Biochemist: The target is a DUF190 domain-containing protein from an unclassified Streptomyces: MRGYDTLAARLTVHLDASALWNHRPAYVELVHRAHRAGLVGASVFQGVAGFGAGDPKPAKGPCAVVMVDEEPRLRSFLSAVADVLGGTSAVAVLDRVRIHSPHVDE

The starting minibinder is: SNLFIVVNVLLVNKKGKEIPGIIFLNPDKVSSDEHAFEIADIYVALKLKENPEFQQDEDKVELKYEILH

Predicted structure:
């Protein structure tokens, strides 16, 4: 048996990049809350424009905030940000991921 | 003052589709620059897996990492 596989969880929050929380971008609020909660990190990816290939301005439209961490920590985080998710009509998806790593933890 | 370690990402396929991204890492959870890039690679791999037009051909994807302290 190899110890290179690590099971983790992934929380993906889908929202509009223009969504606001307290007059600031909501995705920024999520990133700061993830930091305060002690999560390892968060990625922000902006999707392709929501109306297809003809739109030259993708400054608005879908974005995804992705956090990879241990499942209990992400479940606790999800509860802690329920206000932001509800206030911005964000959609959160929690699933399990298998991570292949050459480094083996003890 | 370093609130985050930041890794900028640009995924570009052969059709010219671009997916920009920013990975924010907690400095308290990252032990080195190499560790930061290893974590960033996890987020990139997951994003590529979500996007079929990027799934196979590494010569279709351009990654640019930058650590800002």
């Amino acid at each position: 048996m190899r110890g290179y596989d690590t099971l983790a969880a992934r929380l993906t929050v889908h929202l509009d990049a223009s969504a606001l929380w307290n007059h600031r971008p909501a995705y920024v609020e999520l990133v700061h809350r993830a930091h305060r909660a002690g999560l390892v990190g968060a990625s922000v990816f902006q999707g392709v424009a929501g109306f297809g290939a003809g739109d030259p301005k993708p400054a608005k439209g879908p974005c995804a905030v992705v956090m990879v961490d241990e499942e209990p920590r992400l479940r606790s985080f999800l509860s802690a940000v329920a206000d932001v998710l509800g206030g911005t009509s964000a959609v959160a998806v929690l699933d399990r991921v298998r991570i292949h790593s050459p480094h083996v933890d003890e | 003052s370093n609130l985050f370690i930041v890794v900028n990402v640009l995924l570009v396929n052969k059709k010219g589709k671009e997916i920009p991204g920013i990975i924010f890492l907690n400095p308290d959870k990252v032990s080195s620059d190499e560790h930061a890039f290893e974590i960033a690679d996890i987020y990139v791999a997951l994003k590529l897996k979500e996007n079929p037009e990027f799934q196979q051909d590494e010569d279709k994807v351009e990654l640019k990492y930058e650590i800002l302290h």

Structural biologist: All the structures and outcomes we discuss are computed, and none is measured.

Biochemist: In the binder, Phe24 rests against the target's Val31 and Val44, Lys47 lies on its Phe45, Gly21 grazes its Val44 and Phe45, and Ala45 has no lasting contact. Could G21V/F24L/A45R/K47Y give a tighter hold?

Structural biologist: No, the predicted hold is far looser, with no reliable pose. Leucine may fill the space against the valines less well than an aromatic ring, but any of these mutations could be responsible. The starting design remains the reference.

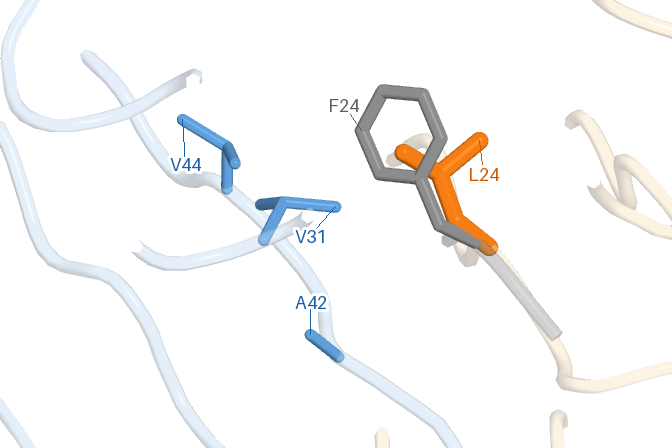
F24L beside target Val31, Ala42 and Val44, with the old side chain gray, the new one orange and target residues blue. Here and below, any dashes link polar atoms that lie close in one sampled model; the discussion ignores those that don't recur across predictions.

Biochemist: The binder's loop residue Asn26 touches target His35 and hydrogen-bonds to the backbone of target Leu39 and Val40. Its Glu50 forms a salt bridge with target Arg10. True or false: G21R/N26G/E50R strengthens binding.

Structural biologist: False; predicted binding gets much weaker, and no placement is convincing. Arginine at 50 could turn an attraction into a repulsion, while glycine may loosen the loop.

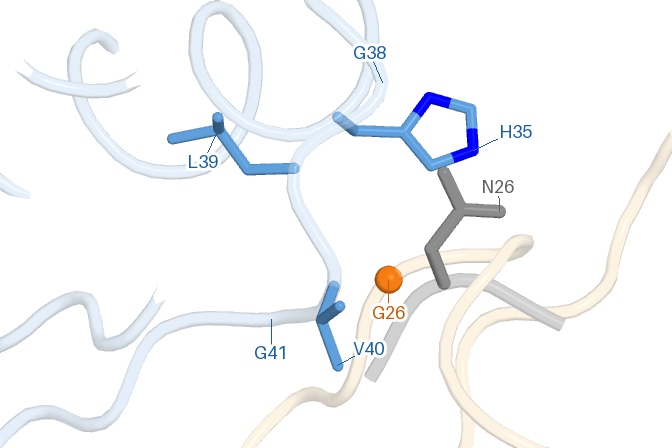
N26G near target His35, Leu39 and Val40, with the mutant overlaid on the reference pose.

Biochemist: Binder Ile22 pairs its backbone with target Val44, while Lys14, Ala45 and Gln55 make no regular contact. Were the binder to carry K14E/I22T/A45S/Q55E, how would it fare?

Structural biologist: Likely better, and this mutant becomes the reference. Thr22 keeps the pairing, plausibly because threonine, like isoleucine, is β-branched and suits a strand. The other new residues make no lasting contact. Binder Asn26 loses its bond to target Leu39, and binder Lys29 leaves target Gly38, so the contacts don't explain the gain.

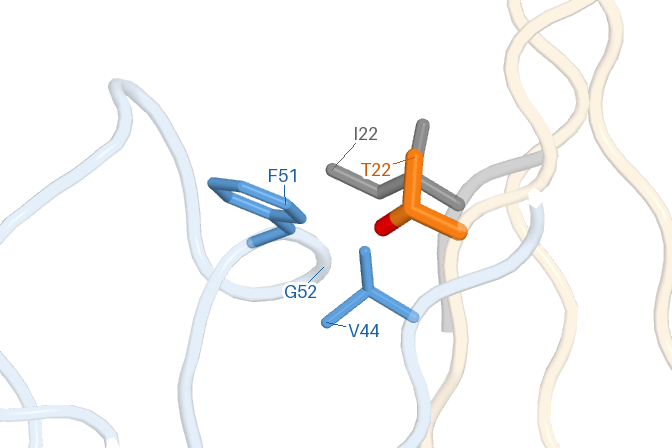
I22T with target Val44, Phe51 and Gly52.

Biochemist: Binder Phe4 sits against the target helix at Val31, His32 and His35. Binder Leu46 touches target Arg10 and Val97, and Glu50 pairs with that arginine. Say whether F4M/L46Y/E50W hurts or helps.

Structural biologist: It hurts badly in the prediction, which finds no dependable pose. Two bulky rings might crowd the surface around Arg10, and the mutant also gives up the negative charge at 50 and the ring at 4.

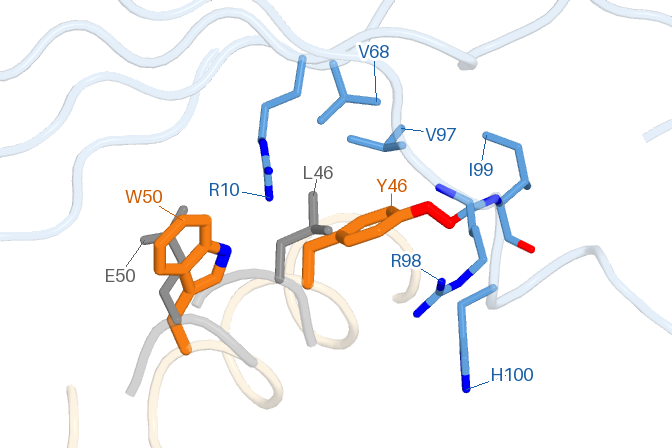
L46Y/E50W near target Arg10, Val97 and Ile99.

Biochemist: Gln56 is in a binder loop, with no persistent target contact. I'm worried Q56P might wreck binding. Should I be?

Structural biologist: No, it is predicted to enhance binding, and it joins the reference. Pro56 doesn't engage the target either. Proline restricts the backbone, so it may steady the loop in a useful shape.

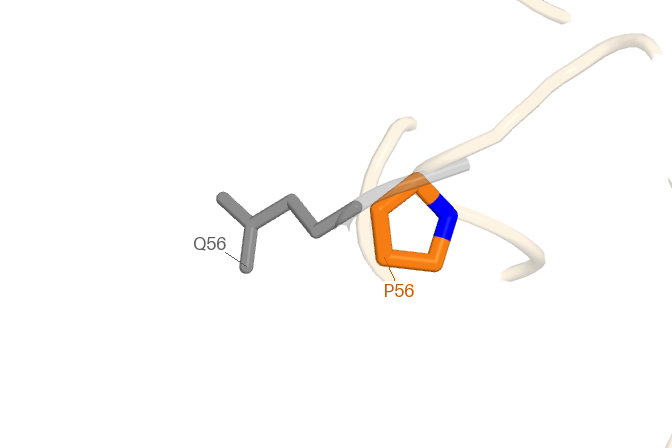
Q56P, with no target residue near enough to draw.

Biochemist: Binder Val9 and Lys47 now both lie on target Phe45, and Lys47 also bonds to the backbone of target Gln46. Binder Ile42 meets target Ile99, while Glu38 has no stable partner. Explain what V9L/E38A/I42Y/K47L does.

Structural biologist: It severely impairs predicted binding, leaving no trustworthy pose. Leucine cannot supply lysine's side-chain hydrogen bond, and the larger residues at 9 and 42 may not fit. These effects can't be separated.

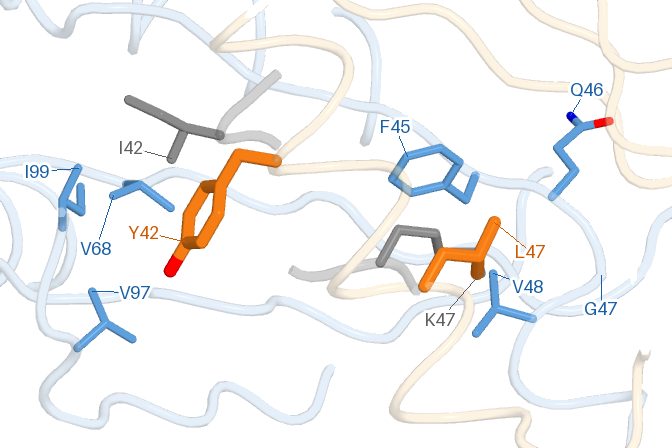
K47L and I42Y near target Phe45, Gln46 and Ile99.

Biochemist: Binder Tyr43 lies against target Ala42, Ser43, Val66, Met67 and Val68, and hydrogen-bonds to the backbone of Gly41 and Val68. Binder Leu11 touches target Phe45, and Phe4 the target helix. Could F4M/L11F/Y43E tighten the hold?

Structural biologist: No, the modelled hold is far looser, without a credible pose. I suspect Glu43, which would put a charge into a largely nonpolar site, though it isn't tested alone.

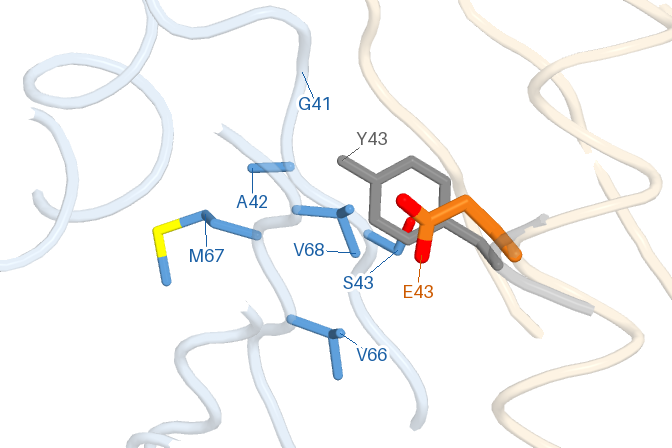
Y43E among target Gly41, Ala42, Ser43, Val66, Met67 and Val68.

Biochemist: Binder Ile19 only brushes target Phe45. Phe24, besides covering the valines, pairs its backbone with target Ala42, and Glu50 still has its salt bridge. True or false: I19M/F24M/E50L strengthens binding.

Structural biologist: False; computed binding is much weaker, and the binder finds no clear position. Flexible methionine may be a poor substitute for a flat ring, and Leu50 can't pair with an arginine's charge.

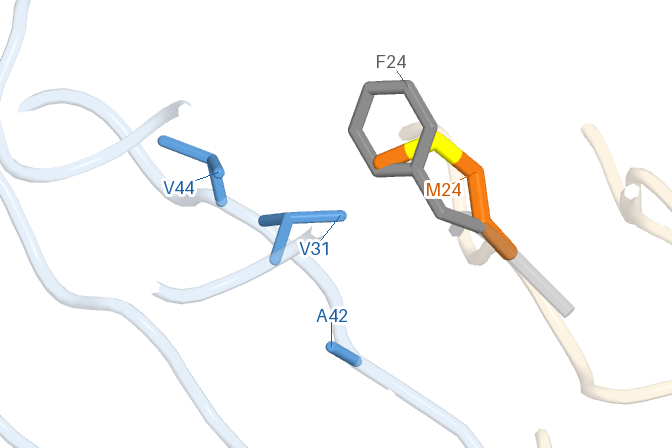
F24M beside target Val31, Ala42 and Val44.

Biochemist: Binder Leu3 touches target His35 and bonds to it through its backbone. Leu11 rests on target Phe45, and Pro20 skims Phe45 and Gln46. How would a binder carrying L3V/L11E/P20F fare?

Structural biologist: Likely far worse than the reference, and in a different pose. Val3 just reaches target Ala82, Phe20 grazes target Asp95, and Glu11 has no steady partner. A charge replacing a greasy contact with Phe45 could disfavor the original arrangement.

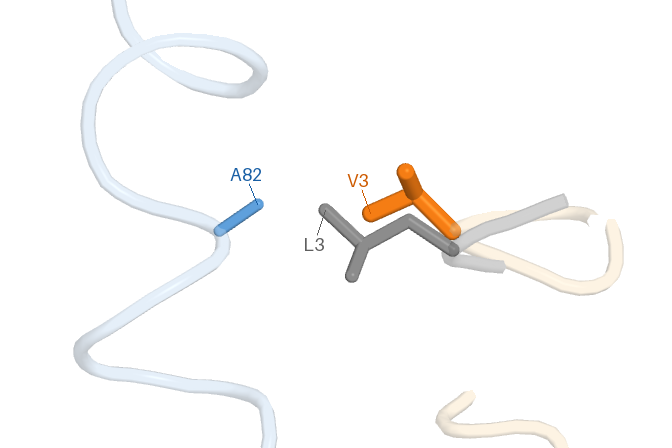
L3V near target Ala82, with the reference superimposed on the mutant's pose.

Biochemist: Binder Gly21 lies lightly against target Val44 and Phe45, Lys47 engages target Phe45 and Gln46, and Asn51 touches target Val48. Does G21Y/K47L/N51Q hurt or help?

Structural biologist: It hurts, according to the prediction. The binder docks differently, with Tyr21 on target Asp95, Leu47 on target Val93, and Gln51 unengaged. The original site may lack room for a ring at 21, though the other mutations could contribute.

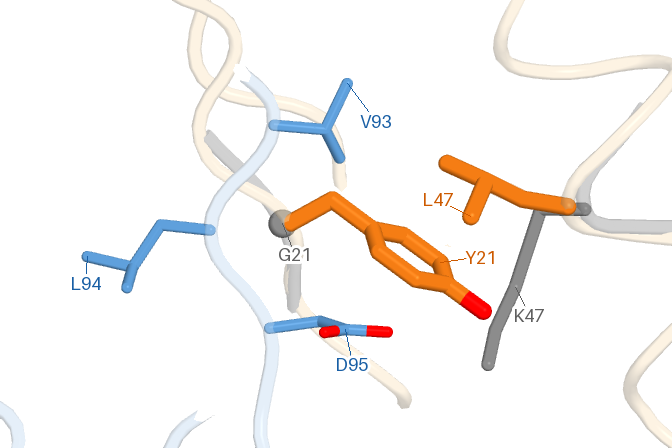
K47L and G21Y near target Val93, Leu94 and Asp95, with the reference superimposed on the mutant's pose.

Biochemist: Binder Ile39 rests on target Val40, Leu46 on target Arg10 and Val97, and Phe24 on target Val31 and Val44. Should I worry about F24L/I39V/L46M?

Structural biologist: Yes, binding is predicted to worsen sharply, with no well-defined pose. All these residues stay hydrophobic, which suggests that shape matters as well as greasiness.

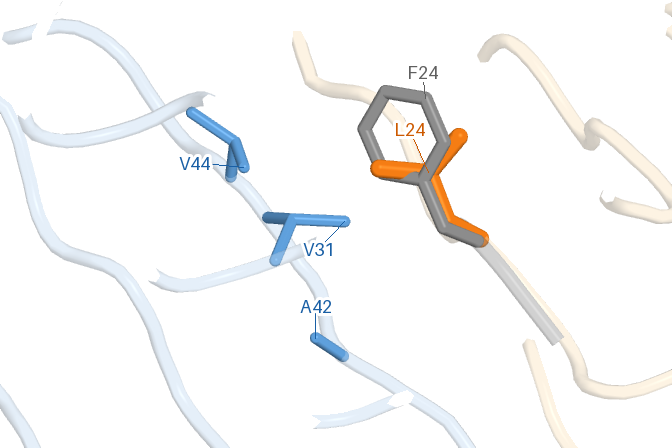
F24L next to target Val31, Ala42 and Val44.

Biochemist: Glu34, in the binder's helix, has no consistent target contact. Explain what E34K does.

Structural biologist: It impairs predicted binding, so the reference keeps Glu34. Lys34 makes no steady contact either. The interface offers no explanation, although reversing a charge might affect the helix or longer-range electrostatics.

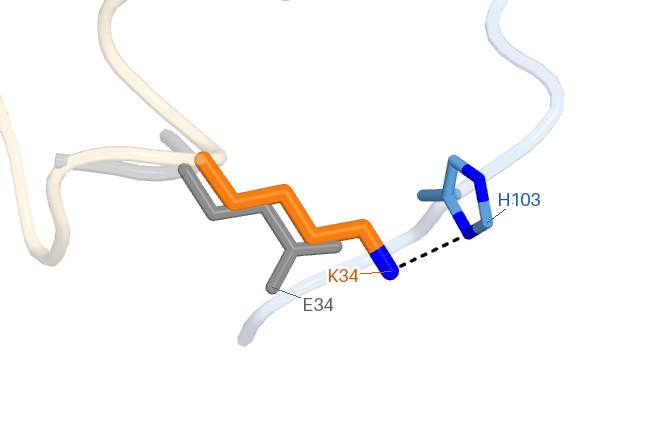
E34K with target His103.

Biochemist: Binder Tyr43 spans the target strands around Ala42 and Met67, bonding to the backbone of both. Could Y43T give a tighter hold?

Structural biologist: No, a far looser one is predicted. The pose shifts, and Thr43 touches target Phe45 instead. This mutation isolates the position. Threonine keeps a hydroxyl but, like glutamate, lacks tyrosine's ring and reach, which the site probably needs.

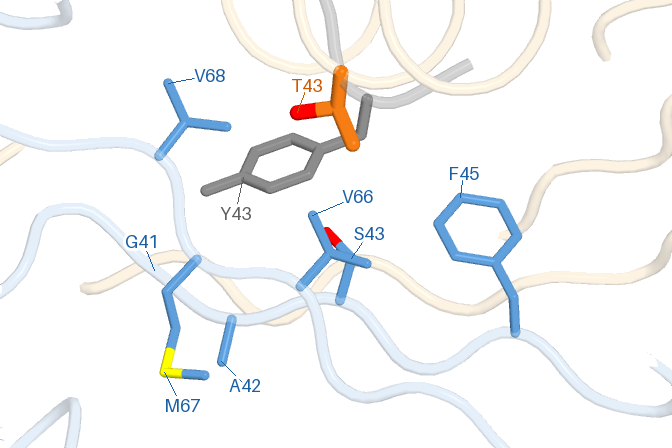
Y43T with target Gly41, Phe45, Val66 and Val68.

Biochemist: Binder Leu46 contacts target Arg10 and Val97, Lys47 target Phe45 and Gln46, and Gly21 just meets the target strand. Binder Glu66 has no regular partner. True or false: G21V/L46T/K47Y/E66R strengthens binding.

Structural biologist: False; predicted binding is much weaker, and the pose slips. Thr46 hydrogen-bonds to target Arg10 and touches Phe45 and Val66. Tyr47 stays on Phe45 without the Gln46 bond, Val21 grazes target Ser43 and Phe45, and Arg66 remains unengaged. Despite fresh contacts elsewhere, binder Leu3 loses target His35 and Phe4 loses target Val31. The gains apparently don't repay the displacement.

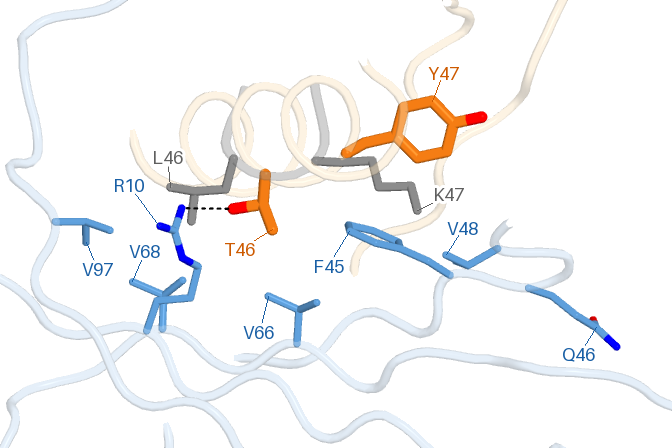
L46T/K47Y near target Arg10, Phe45, Gln46 and Val66.

Biochemist: None of the binder's Lys17, Glu34 and Glu62 has a lasting target contact. Were it to carry K17E/E34K/E62K, how would it fare?

Structural biologist: Likely far better, and this becomes the reference. Glu17 just brushes target Val48, and neither lysine has a steady partner. Binder Leu68 now rests on target His32 and bonds to it through its backbone, and Lys29 regains target Gly38, though Leu3 no longer leans on His35. The rearranged charges may settle the binder's own fold. Since E34K alone is unfavorable, either the other mutations outweigh it or its effect depends on them.

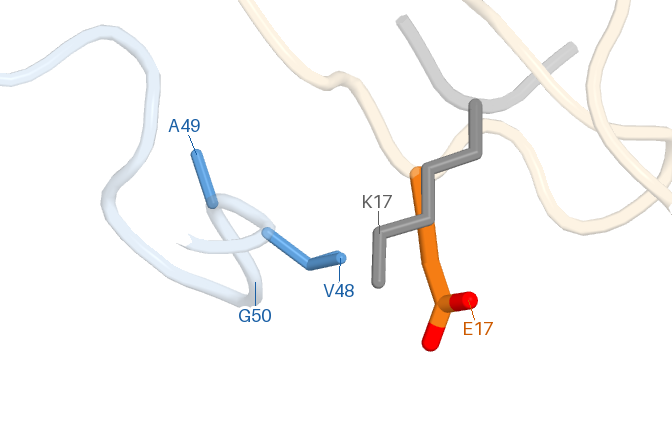
K17E near target Val48, Ala49 and Gly50.

Biochemist: Binder Asn2 grazes target His32, and His69 bonds through its backbone to target Arg24. Phe24 covers target Val31 and Val44, and Lys47 lies on target Phe45. Say whether N2G/F24L/K47Y/H69S hurts or helps.

Structural biologist: It hurts greatly in the model. Leu24 keeps Val31 and the backbone pairing with target Ala42 but misses Val44, consistent with leucine being too small. Tyr47 still touches Phe45, while Gly2 and Ser69 lose their contacts. Binder Ile19 also comes off target Phe45 and Val48, and Lys29 off target Gly38, so the loss may be shared.

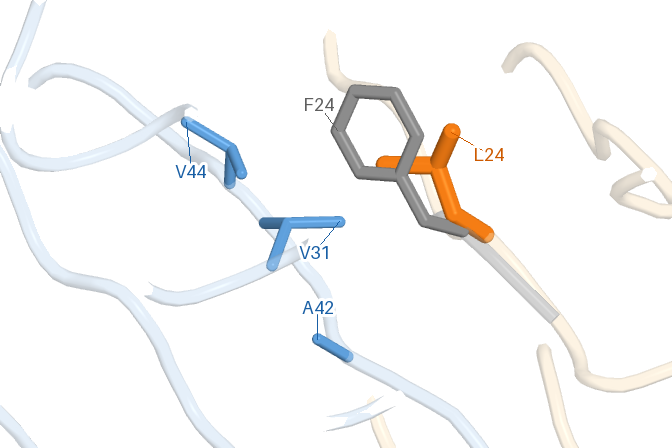
F24L alongside target Val31, Ala42 and Val44.

Biochemist: Binder Asn26 touches target His35 and pairs its backbone with target Val40. Should I worry that N26K might wreck binding?

Structural biologist: Yes, binding is predicted to worsen greatly. The binder adopts another pose, with Lys26 only skimming target Ala82, Leu85 and Gly86. Lysine could in principle make the same backbone bond, so asparagine's compact, neutral side chain probably helps shape or seat this loop. Glycine wouldn't provide that either.

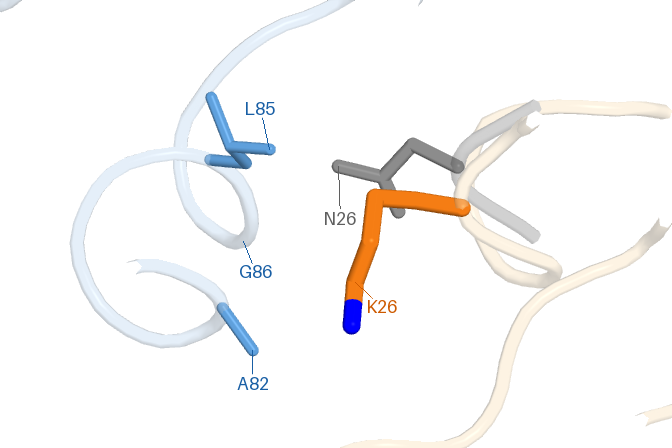
N26K near target Ala82, Leu85 and Gly86, with the reference superimposed on the mutant's pose.

Biochemist: Which design comes out best?

Structural biologist: The one carrying K14E/K17E/I22T/E34K/A45S/Q55E/Q56P/E62K, predicted to bind far better than the start, with a confidently modelled interface. Its sequence is: SNLFIVVNVLLVNEKGEEIPGTIFLNPDKVSSDKHAFEIADIYVSLKLKENPEFEPDEDKVKLKYEILH

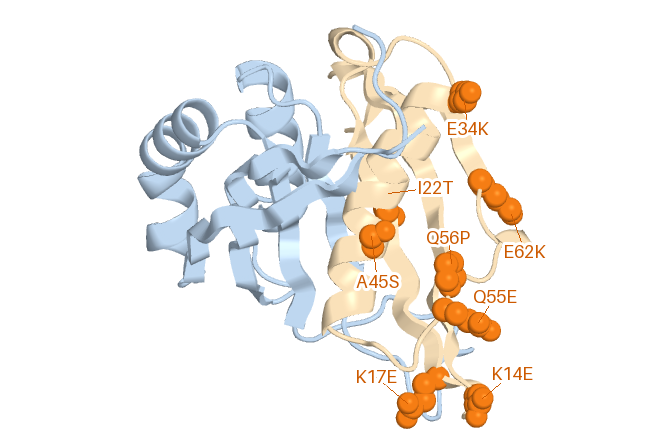
The final complex, with the target pale blue, the binder pale orange and side chains that differ from the start as orange spheres.

Biochemist: So what does this target want from a binder?

Structural biologist: The predictions favor a strand that pairs along the target's Val40, Ala42, Val44 and Gln46, using the backbone of binder Asn26, Phe24, Thr22 and Pro20. The clearest side-chain preferences, each supported by a single mutation, are tyrosine at 43, for its ring and its reach to the target backbone, and a compact asparagine at 26.

They also appear to favor aromatic rings at binder positions 4 and 24, with Leu68 alongside, against the target helix around Val31. Target Phe45 is covered by binder Val9, Leu11, Ile19 and Lys47, and target Val48 by Ile19 and Phe54. The binder's aliphatic Ile39, Ile42 and Leu46 meet target Val40, Ile99 and Val97, respectively. Evidence for these positions comes from combined mutations or contacts alone, so it is less certain.

The models argue against shrinking the aromatics, putting charges into nonpolar contacts, enlarging Gly21, or replacing Lys47 or Glu50, although Glu50's salt bridge is not a steady feature of the final model. The predicted gains come from keeping the central side chains and adjusting loops and peripheral charges, whose effects can depend on the combination.